The surface this binder covers on GldH, a gliding motility lipoprotein from Flavobacteriaceae, is a stretch of beta strands and the loops beside them. The strands offer a mix of hydrophobic and polar side chains, while the loops carry several charged ones.

The target sequence: MITNNKRNLFKFVALSTVMAFTACTTTDFFNEYKSLPDGWKKSEPTVFDFESLDTITKHDAYINIRTKSDYPYSNLFLIVKMFPPEGVATVDTLQYQMANADGTMLGTGFTDVKEHKLIWRKKVVFKKQGVYKIEVEHAMRKVNEVKGDAVLNGITEIGLQVQ

The starting binder, a minibinder of 85 residues: EEEFEPEMDPERKQRLLRELEKIKDEKDPYKRAKKAKKVGKEVGLEPLGKQIVDPSYLFFRDKETGELLLIFIDKNGNAKPYRPD

Predicted structure:
């Protein structure tokens, strides 16, 4: 009975552990999604928090959007605020074409749900150690209206991806 | 309502409005929006976004207040500042 099976299992587990660590270090620094089951209310920004202890690594950061076929616009306008652990918050806009001229949705996927990977920042460094808060809100308006849409429909999930 | 009134120094707002009136002669919406971005910079507004996707809606950060500001340009070239909701 016995010891050879446990030694082989132990070696197999150790190898698996090493592969797991390698896979984790080659994916994302941060990657989380929030669901929008009741539409996206302009008054309720989607919020992401992450901690960074590394003050020198350059990251590529994306806002990932999943759309249904009933998304009503050919573009998407987002406001992204970053609150560092200390210092002044920053504000960016993301302005993207979401559909072709014929009305077909851009993005990837075989179904009516499409994935859109929107670059937010390239080569960004999180210069202060601590927790960063990212607020993402839509800035969509109907044609000729100054007031923003109270609820934006057709987006099922919003993700923050930091590589 | 007054919730859309921009929180901007009245003298800067009047200077902004005067300069925006001058761009109405430009009939190309994208060229007009480029001129509006330049006007905003001259009164301390930092344009947000590198490209003009919709020339009717131009977002800025007011460098003096830190607040977000929208310049809406209608189809006739009338441009006005608003505090976006």
């Amino acid at each position: 009975m016995i010891t050879n099976n446990k030694r082989n299992l132990f070696k197999f587990v150790a190898l698996s552990t090493v592969m797991a660590f390698t896979a984790c270090t080659t994916t994302d620094f941060f990657n989380e999604y929030k669901s929008l089951p009741d539409g996206w209310k302009k008054s309720e920004p989607t919020v992401f928090d992450f901690e960074s202890l590394d003050t020198i690594t350059k990251h590529d950061a994306y806002i990932n959007i999943r759309t249904k076929s009933d998304y009503p616009y050919s573009n998407l306008f987002l406001i992204v605020k970053m609150f560092p652990p200390e210092g002044v918050a920053t504000v960016d806009t993301l302005q993207y074409q979401m559909a072709n001229a014929d009305g077909t949705m851009l993005g990837t996927g075989f179904t009516d749900v499409k994935e859109h990977k929107l670059i937010w920042r390239k080569k960004v460094v999180f210069k202060k150690q601590g927790v960063y808060k990212i607020e993402v809100e839509h800035a969509m308006r109907k044609v000729n209206e100054v007031k923003g849409d109270a609820v934006l429909n057709g987006i099922t999930e919003i993700g923050l991806q930091v590589q | 309502e007054e919730e859309f009134e921009p929180e901007m120094d009245p003298e800067r707002k009047q200077r902004l409005l005067r300069e925006l009136e001058k761009i109405k002669d430009e009939k190309d919406p994208y060229k007009r929006a480029k001129k509006a971005k330049k006007v905003g910079k001259e009164v301390g507004l930092e344009p947000l976004g590198k490209q003009i996707v919709d020339p009717s809606y131009l977002f800025f950060r007011d460098k003096e207040t830190g607040e977000l500001l929208l310049i809406f340009i209608d189809k006739n070239g009338n441009a006005k500042p608003y505090r976006p909701d």

All structures and binding effects here come from computation, so however believable they look, none has been measured. Each variant mutates the best binder so far, called the reference, and is compared with it. The first reference is the starting design, which the modelling cannot place on the target with confidence.

What happens when Leu70, in the binder's third strand, becomes Phe? Predicted affinity falls. Neither version has a reliable position on the target, so there are no contacts to explain why the larger, aromatic side chain does worse. Leu70 stays.

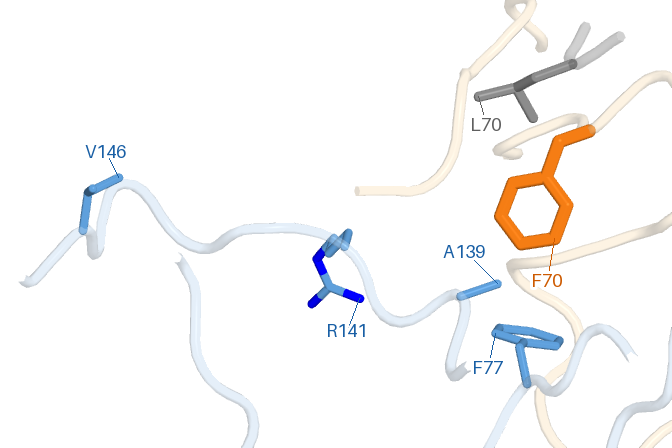
Leu70 to Phe beside target Phe77, Ala139, Arg141 and Val146, with the old side chain in gray, the new one in orange and target residues in blue. Only one of the repeated predictions is pictured each time, with dashes for its possible hydrogen bonds; the description keeps to bonds found in a majority of the models.

How does Val53 to Leu fare, in one of the binder's loops? It is predicted to improve binding, and this variant becomes the reference. The binder now takes up a definite position, with Leu53 resting against target Gln95 and Tyr96. Leucine is one carbon longer than valine, and that extra reach probably lets it meet a surface the shorter side chain would miss.

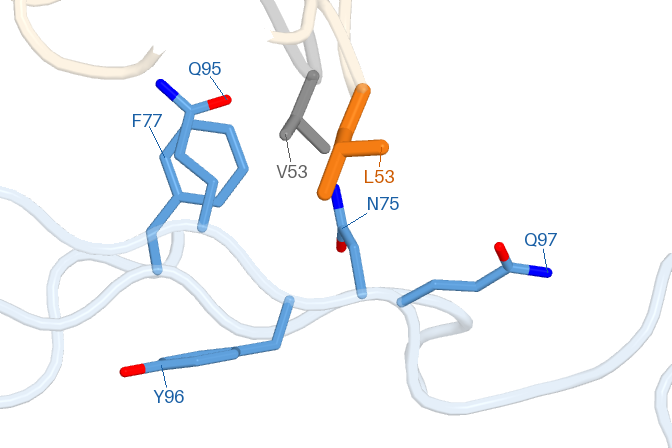
Val53 to Leu, with target Asn75, Phe77, Gln95, Tyr96 and Gln97.

What about Phe72 to Leu in the third strand, together with Pro84 to Leu near the C-terminus? Computed binding goes up, and both mutations are carried forward. Phe72 lay against target Asn144 and Val146, and Leu72 keeps only the Asn144 contact in this model. Pro84 merely grazed target Arg141, whereas Leu84 settles onto target Ile79. That hydrophobic pairing is an appealing explanation, but neither mutation is tested alone, so the credit belongs to the pair.

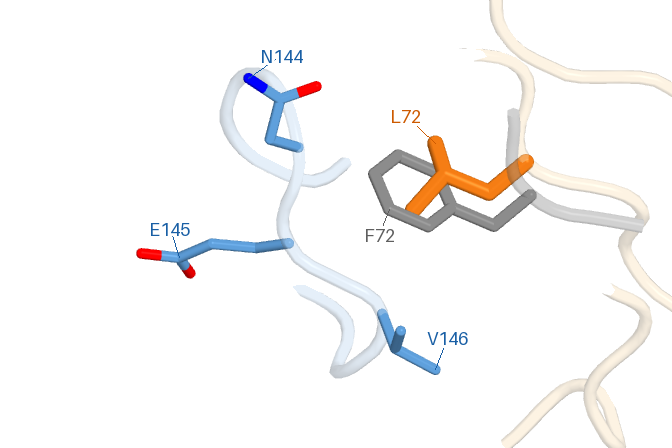
Phe72 to Leu, with target Asn144, Glu145 and Val146.

What does Leu48 to Asn do in the binder's loop? Predicted affinity rises, making this the new reference. Leu48 touched target Thr93 and made a backbone hydrogen bond to target Gln95. Asn48 lies against both residues without that bond, and elsewhere binder Phe59 gains a contact with target Ala139. A small amide may suit these two polar neighbours better than leucine does, though a subtle reseating of the binder could also contribute.

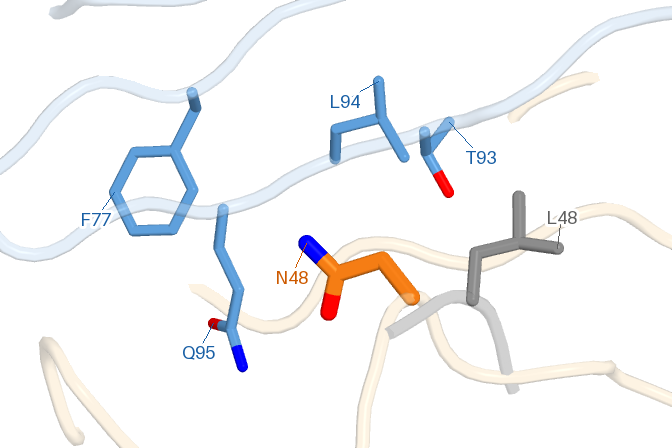
Leu48 to Asn, with target Phe77, Thr93, Leu94 and Gln95.

How does the binder respond to Leu72 to Met combined with Asp85 to Trp? Computed binding goes down sharply, and neither is kept. Met72 retains the contacts with target Asn144 and Val146 that Leu72 makes in the current reference, and adds Glu145.

The bigger change is at the binder's last residue. Asp85 formed salt bridges with target Lys42 and Arg141, leaned on Lys42 and Lys147, and hydrogen-bonded through its backbone to Lys42 and also to the backbone of Gly148. Trp85 only brushes target Lys81, and binder Leu84 loses its hold on target Ile79. The lost network is the likelier cause, though this variant cannot separate the two mutations.

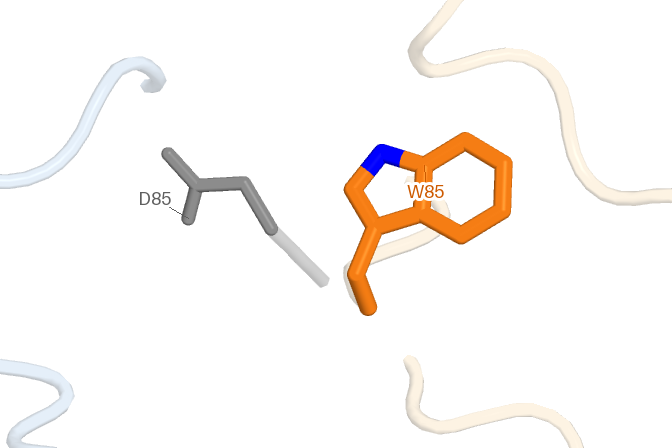
Asp85 to Trp, with the old binder laid onto the new pose and no target residue near enough to draw.

And Gly49 to Thr in the loop, paired with Tyr57 to Asp in the second strand? This is a much poorer predicted binder, with no dependable placement, and it is set aside. Gly49 had only a glancing contact with target Gln95. Tyr57 lay along target Arg141 and hydrogen-bonded to the target backbone at Lys142, Asn144 and Glu145. Aspartate may be too short to replace those contacts, or threonine may restrict a loop that needs glycine's flexibility.

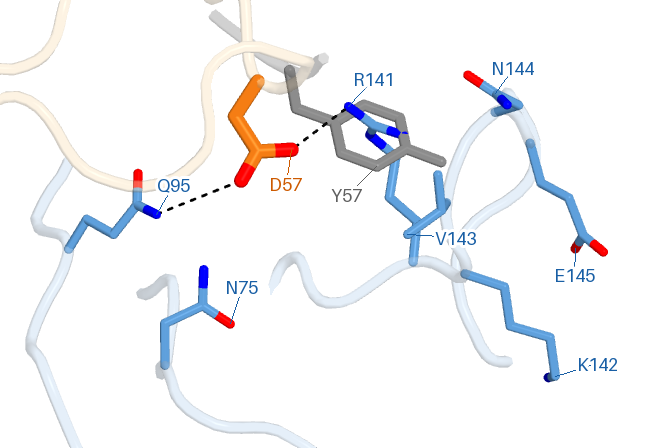
Tyr57 to Asp, with target residues including Arg141, Lys142, Asn144 and Glu145.

What if Asp85 changes to Arg, with nothing else altered? The mutation is predicted to impair binding, so Asp85 remains. Arg85 still hydrogen-bonds through its backbone to target Arg141 and to the backbone of Gly148, but both salt bridges are gone. A positive side chain is presumably a poor match for a patch formed by the target's Lys42, Arg141 and Lys147.

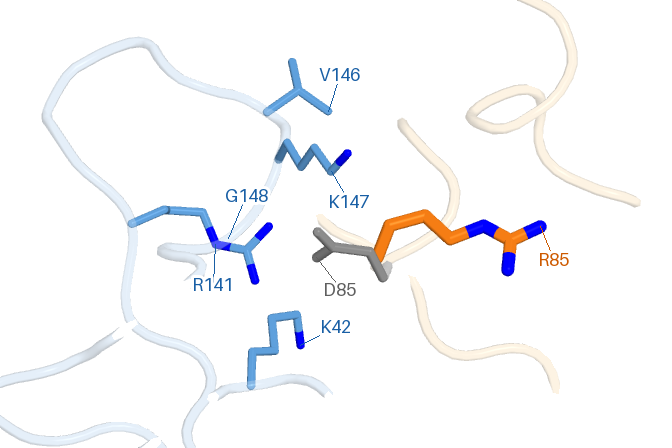
Asp85 to Arg, with target Lys42, Arg141, Lys147 and Gly148.

What comes of Leu72 to Lys? Predicted affinity falls steeply, and the model no longer settles on a binding position. Leucine covered target Asn144 and Val146 with a branched, nonpolar side chain. Lysine offers a flexible chain with a charged tip, which probably fits less well against the valine. The reference keeps its leucine.

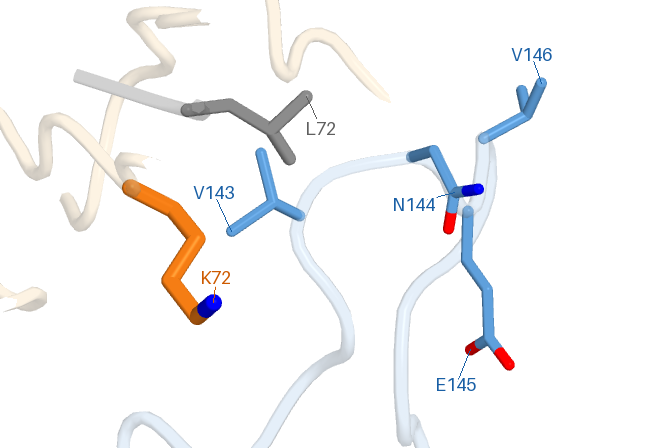
Leu72 to Lys, with target Val143, Asn144, Glu145 and Val146.

How does Asp85 to Val compare? Computed binding goes down by a wide margin, and the mutation is dropped. The aspartate's salt bridges and hydrogen bonds give way to a faint touch on target Lys42. Valine does even worse than arginine, so charge repulsion cannot be the whole story. What seems to count is the polar network, which aspartate makes in full, arginine in part, and valine and tryptophan not at all.

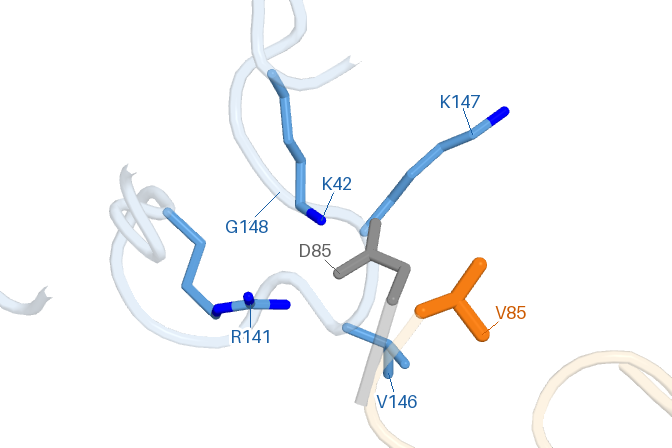
Asp85 to Val, with target Lys42, Arg141, Lys147 and Gly148.

What is the effect of Gln51 to Leu in the binder's loop? It is predicted to impair binding severely, leaving the complex poorly defined, so Gln51 is retained. Its contact with the target was a hydrogen bond from its backbone to Gln95. Leucine has the same backbone atoms, so that contact alone does not explain the loss.

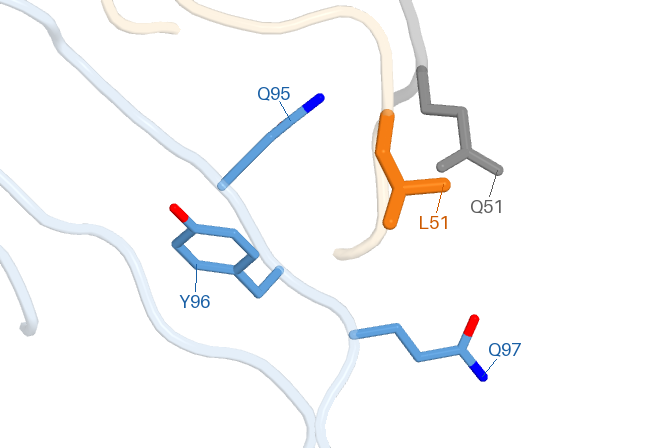
Gln51 to Leu, with the variant laid onto the earlier design's pose beside target Gln95, Tyr96 and Gln97.

What happens with Asp74 to Thr, in the third strand? Predicted affinity is essentially unchanged, and the reference stands. Both side chains just skim target Asn144. This position appears to sit at the rim of the interface, where removing a negative charge matters little.

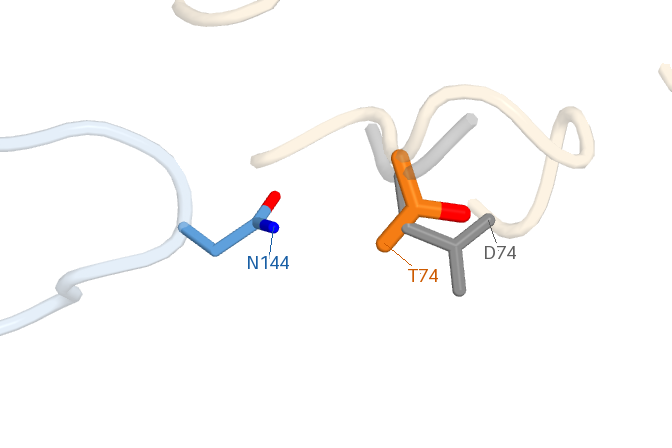
Asp74 to Thr, with target Asn144.

What does Tyr57 to Glu do on its own? It gives a far poorer predicted binder that cannot be reliably placed, and it is not adopted. An acid might seem a natural partner for target Arg141, but tyrosine also hydrogen-bonded to the backbone of the target loop. A carboxylate cannot donate a hydrogen bond, and it brings negative charge toward backbone oxygens and target Glu145. The same mismatch could have affected the variant carrying Asp57.

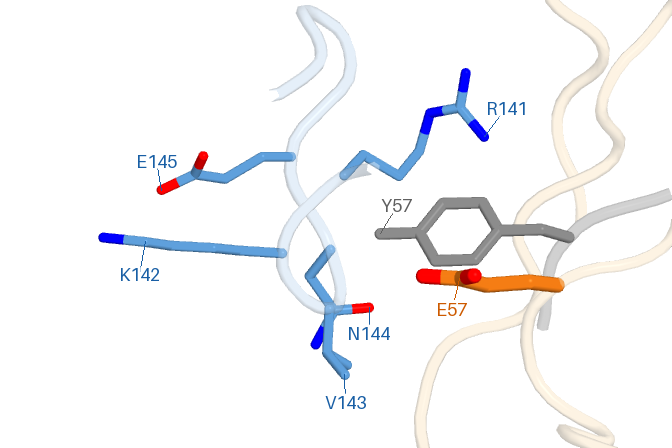
Tyr57 to Glu, with target Arg141, Lys142, Asn144 and Glu145.

How about Lys50 to His, in the loop? Computed binding stays about level, so Lys50 is left in place. The lysine made only fleeting contact with target Gln95, and histidine has no consistent partner on the target. With so little interaction to lose, the swap seems to cost little.

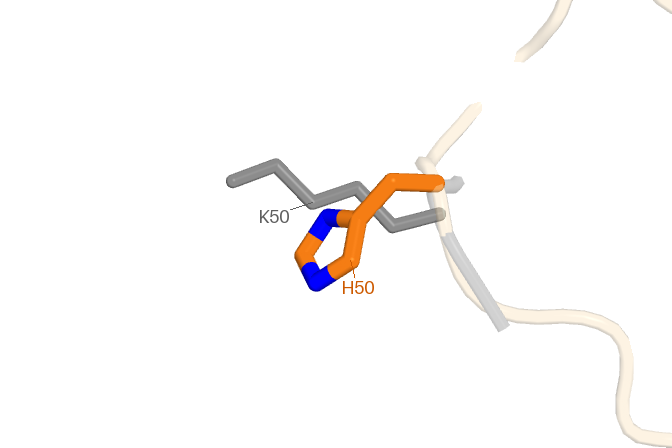
Lys50 to His, with no target residue near enough to draw.

What follows when Asn48 becomes Tyr? Predicted affinity falls a long way, and the binder's position becomes uncertain. Asn48, which stays, fitted against target Thr93 and Gln95. Leucine and asparagine are similar in size and both allowed a defined complex, so the much larger ring may simply lack room against this target strand.

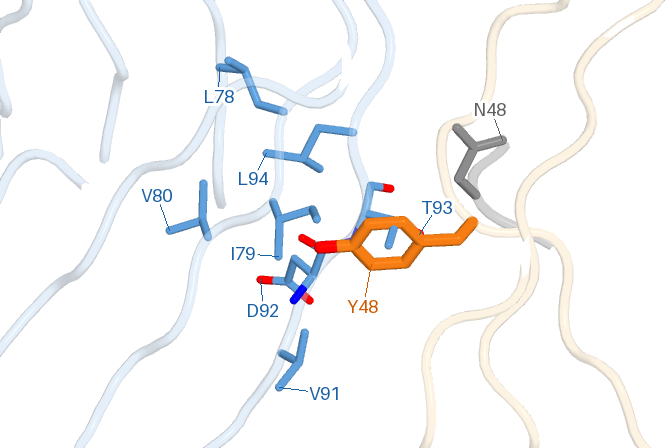
Asn48 to Tyr, with the variant laid onto the earlier design's pose beside target residues including Ile79, Val91 and Thr93.

How do Asp54 to Leu in the loop and Tyr82 to Glu in the fourth strand fare together? They are predicted to impair binding heavily, with no convincing complex, and both are discarded. Asp54 sat against target Phe77, and Tyr82 against target Val146. Trading an aromatic ring for a charge beside a valine looks costly, but the aspartate might equally be shaping its own loop. Either mutation, or both, could be responsible.

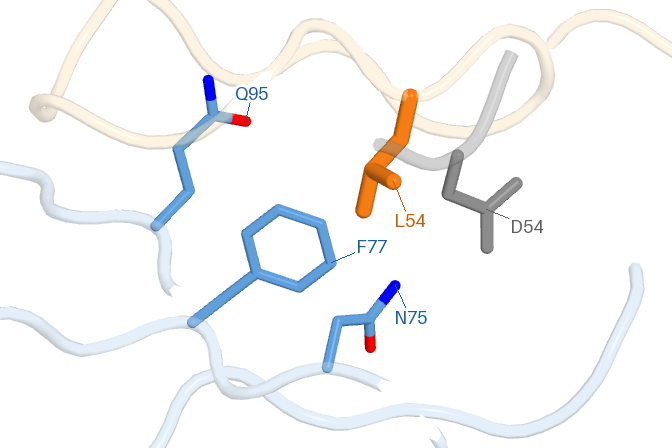
Asp54 to Leu, with the variant laid onto the earlier design's pose beside target Asn75, Phe77 and Gln95.

What about Gln51 to Ser? Computed binding goes down drastically, again without a trustworthy placement, and Gln51 stays. Serine is polar, so polarity alone does not meet this position's needs. Since leucine fares badly too, the long glutamine side chain may help hold the loop so that its backbone meets target Gln95, although the contacts do not show this directly.

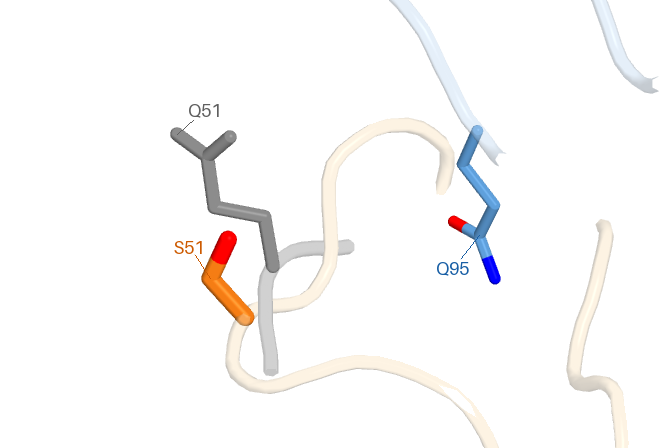
Gln51 to Ser, with target Gln95.

What does Tyr57 to Gln bring? The variant is a better predicted binder and takes over as the reference. Tyrosine's hydrogen bonds to the target loop's backbone disappear, but Gln57 stays against target Arg141, hydrogen-bonds to it, and also reaches target Phe77. Binder Asn48 gives up its contact with target Gln95 along the way.

Glutamine has nearly the same shape as glutamate, yet their outcomes are opposite. This suggests that the site prefers a neutral side chain able to donate as well as accept hydrogen bonds, as tyrosine and glutamine both can.

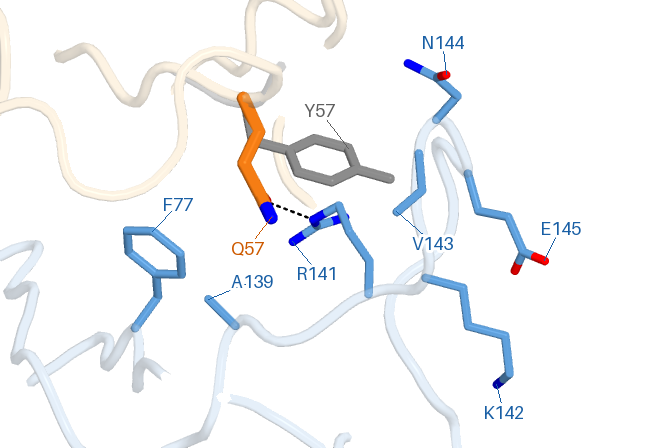
Tyr57 to Gln, with target residues including Phe77, Ala139, Arg141 and Asn144.

And what of Leu72 to Ser? Predicted affinity falls markedly, the binder has no clear position, and Leu72 is kept. Serine is probably too small and polar to cover target Asn144 and Val146. Phenylalanine, leucine and methionine each appear here in defined complexes, while lysine and serine do not, which points to a need for hydrophobic bulk.

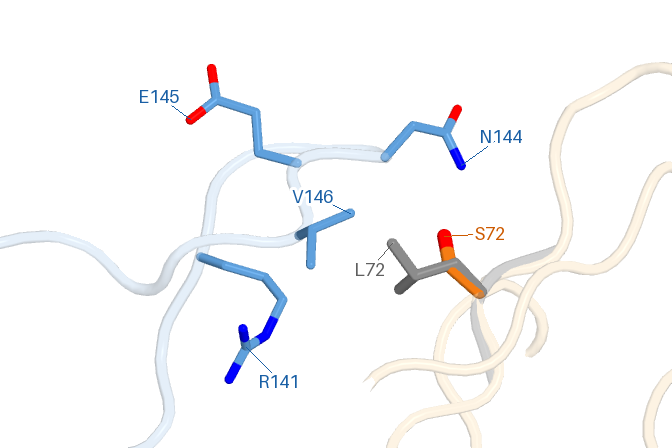
Leu72 to Ser, with the variant laid onto the earlier design's pose beside target Arg141, Asn144, Glu145 and Val146.

The best design overall carries Leu48 to Asn, Val53 to Leu, Tyr57 to Gln, Phe72 to Leu and Pro84 to Leu. It is a far better predicted binder than the starting design, and its interface is modelled with confidence.

Its sequence: EEEFEPEMDPERKQRLLRELEKIKDEKDPYKRAKKAKKVGKEVGLEPNGKQILDPSQLFFRDKETGELLLILIDKNGNAKPYRLD

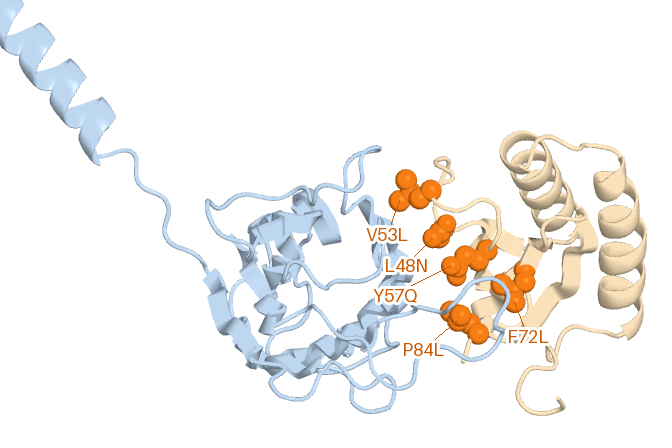
The whole final complex, with the target in pale blue, the binder in pale orange and the side chains that differ from the start as orange spheres.

On the target's strands, the predictions favor nonpolar cover with a few well-placed amides. Binder Leu53 meets target Gln95 and Tyr96, and Leu84 meets target Ile79. Binder Phe59 and Leu68, never varied here, cover target Phe77, Ala139, Ile79, Val91 and Thr93 between them. In the binder's loop, position 48 does best with a compact asparagine against target Thr93, and position 51 with glutamine, its backbone bonded to target Gln95.

Along the target's loops, the predictions favor a hydrophobic residue at binder position 72, which shares target Val146 with binder Phe4 and Tyr82. Target Arg141 is best met by a neutral hydrogen-bonding glutamine at 57, leucine at 70, and aspartate at 85, which forms a salt bridge with it and also engages target Lys42, Lys147 and Gly148.

The changes to avoid, by these predictions, are an acid at binder position 57, lysine or serine at 72, a bulky ring at 48 or 70, and replacing Gln51 or Asp85. Positions 50 and 74 each tolerate the one swap tried, and look like the safer places to vary.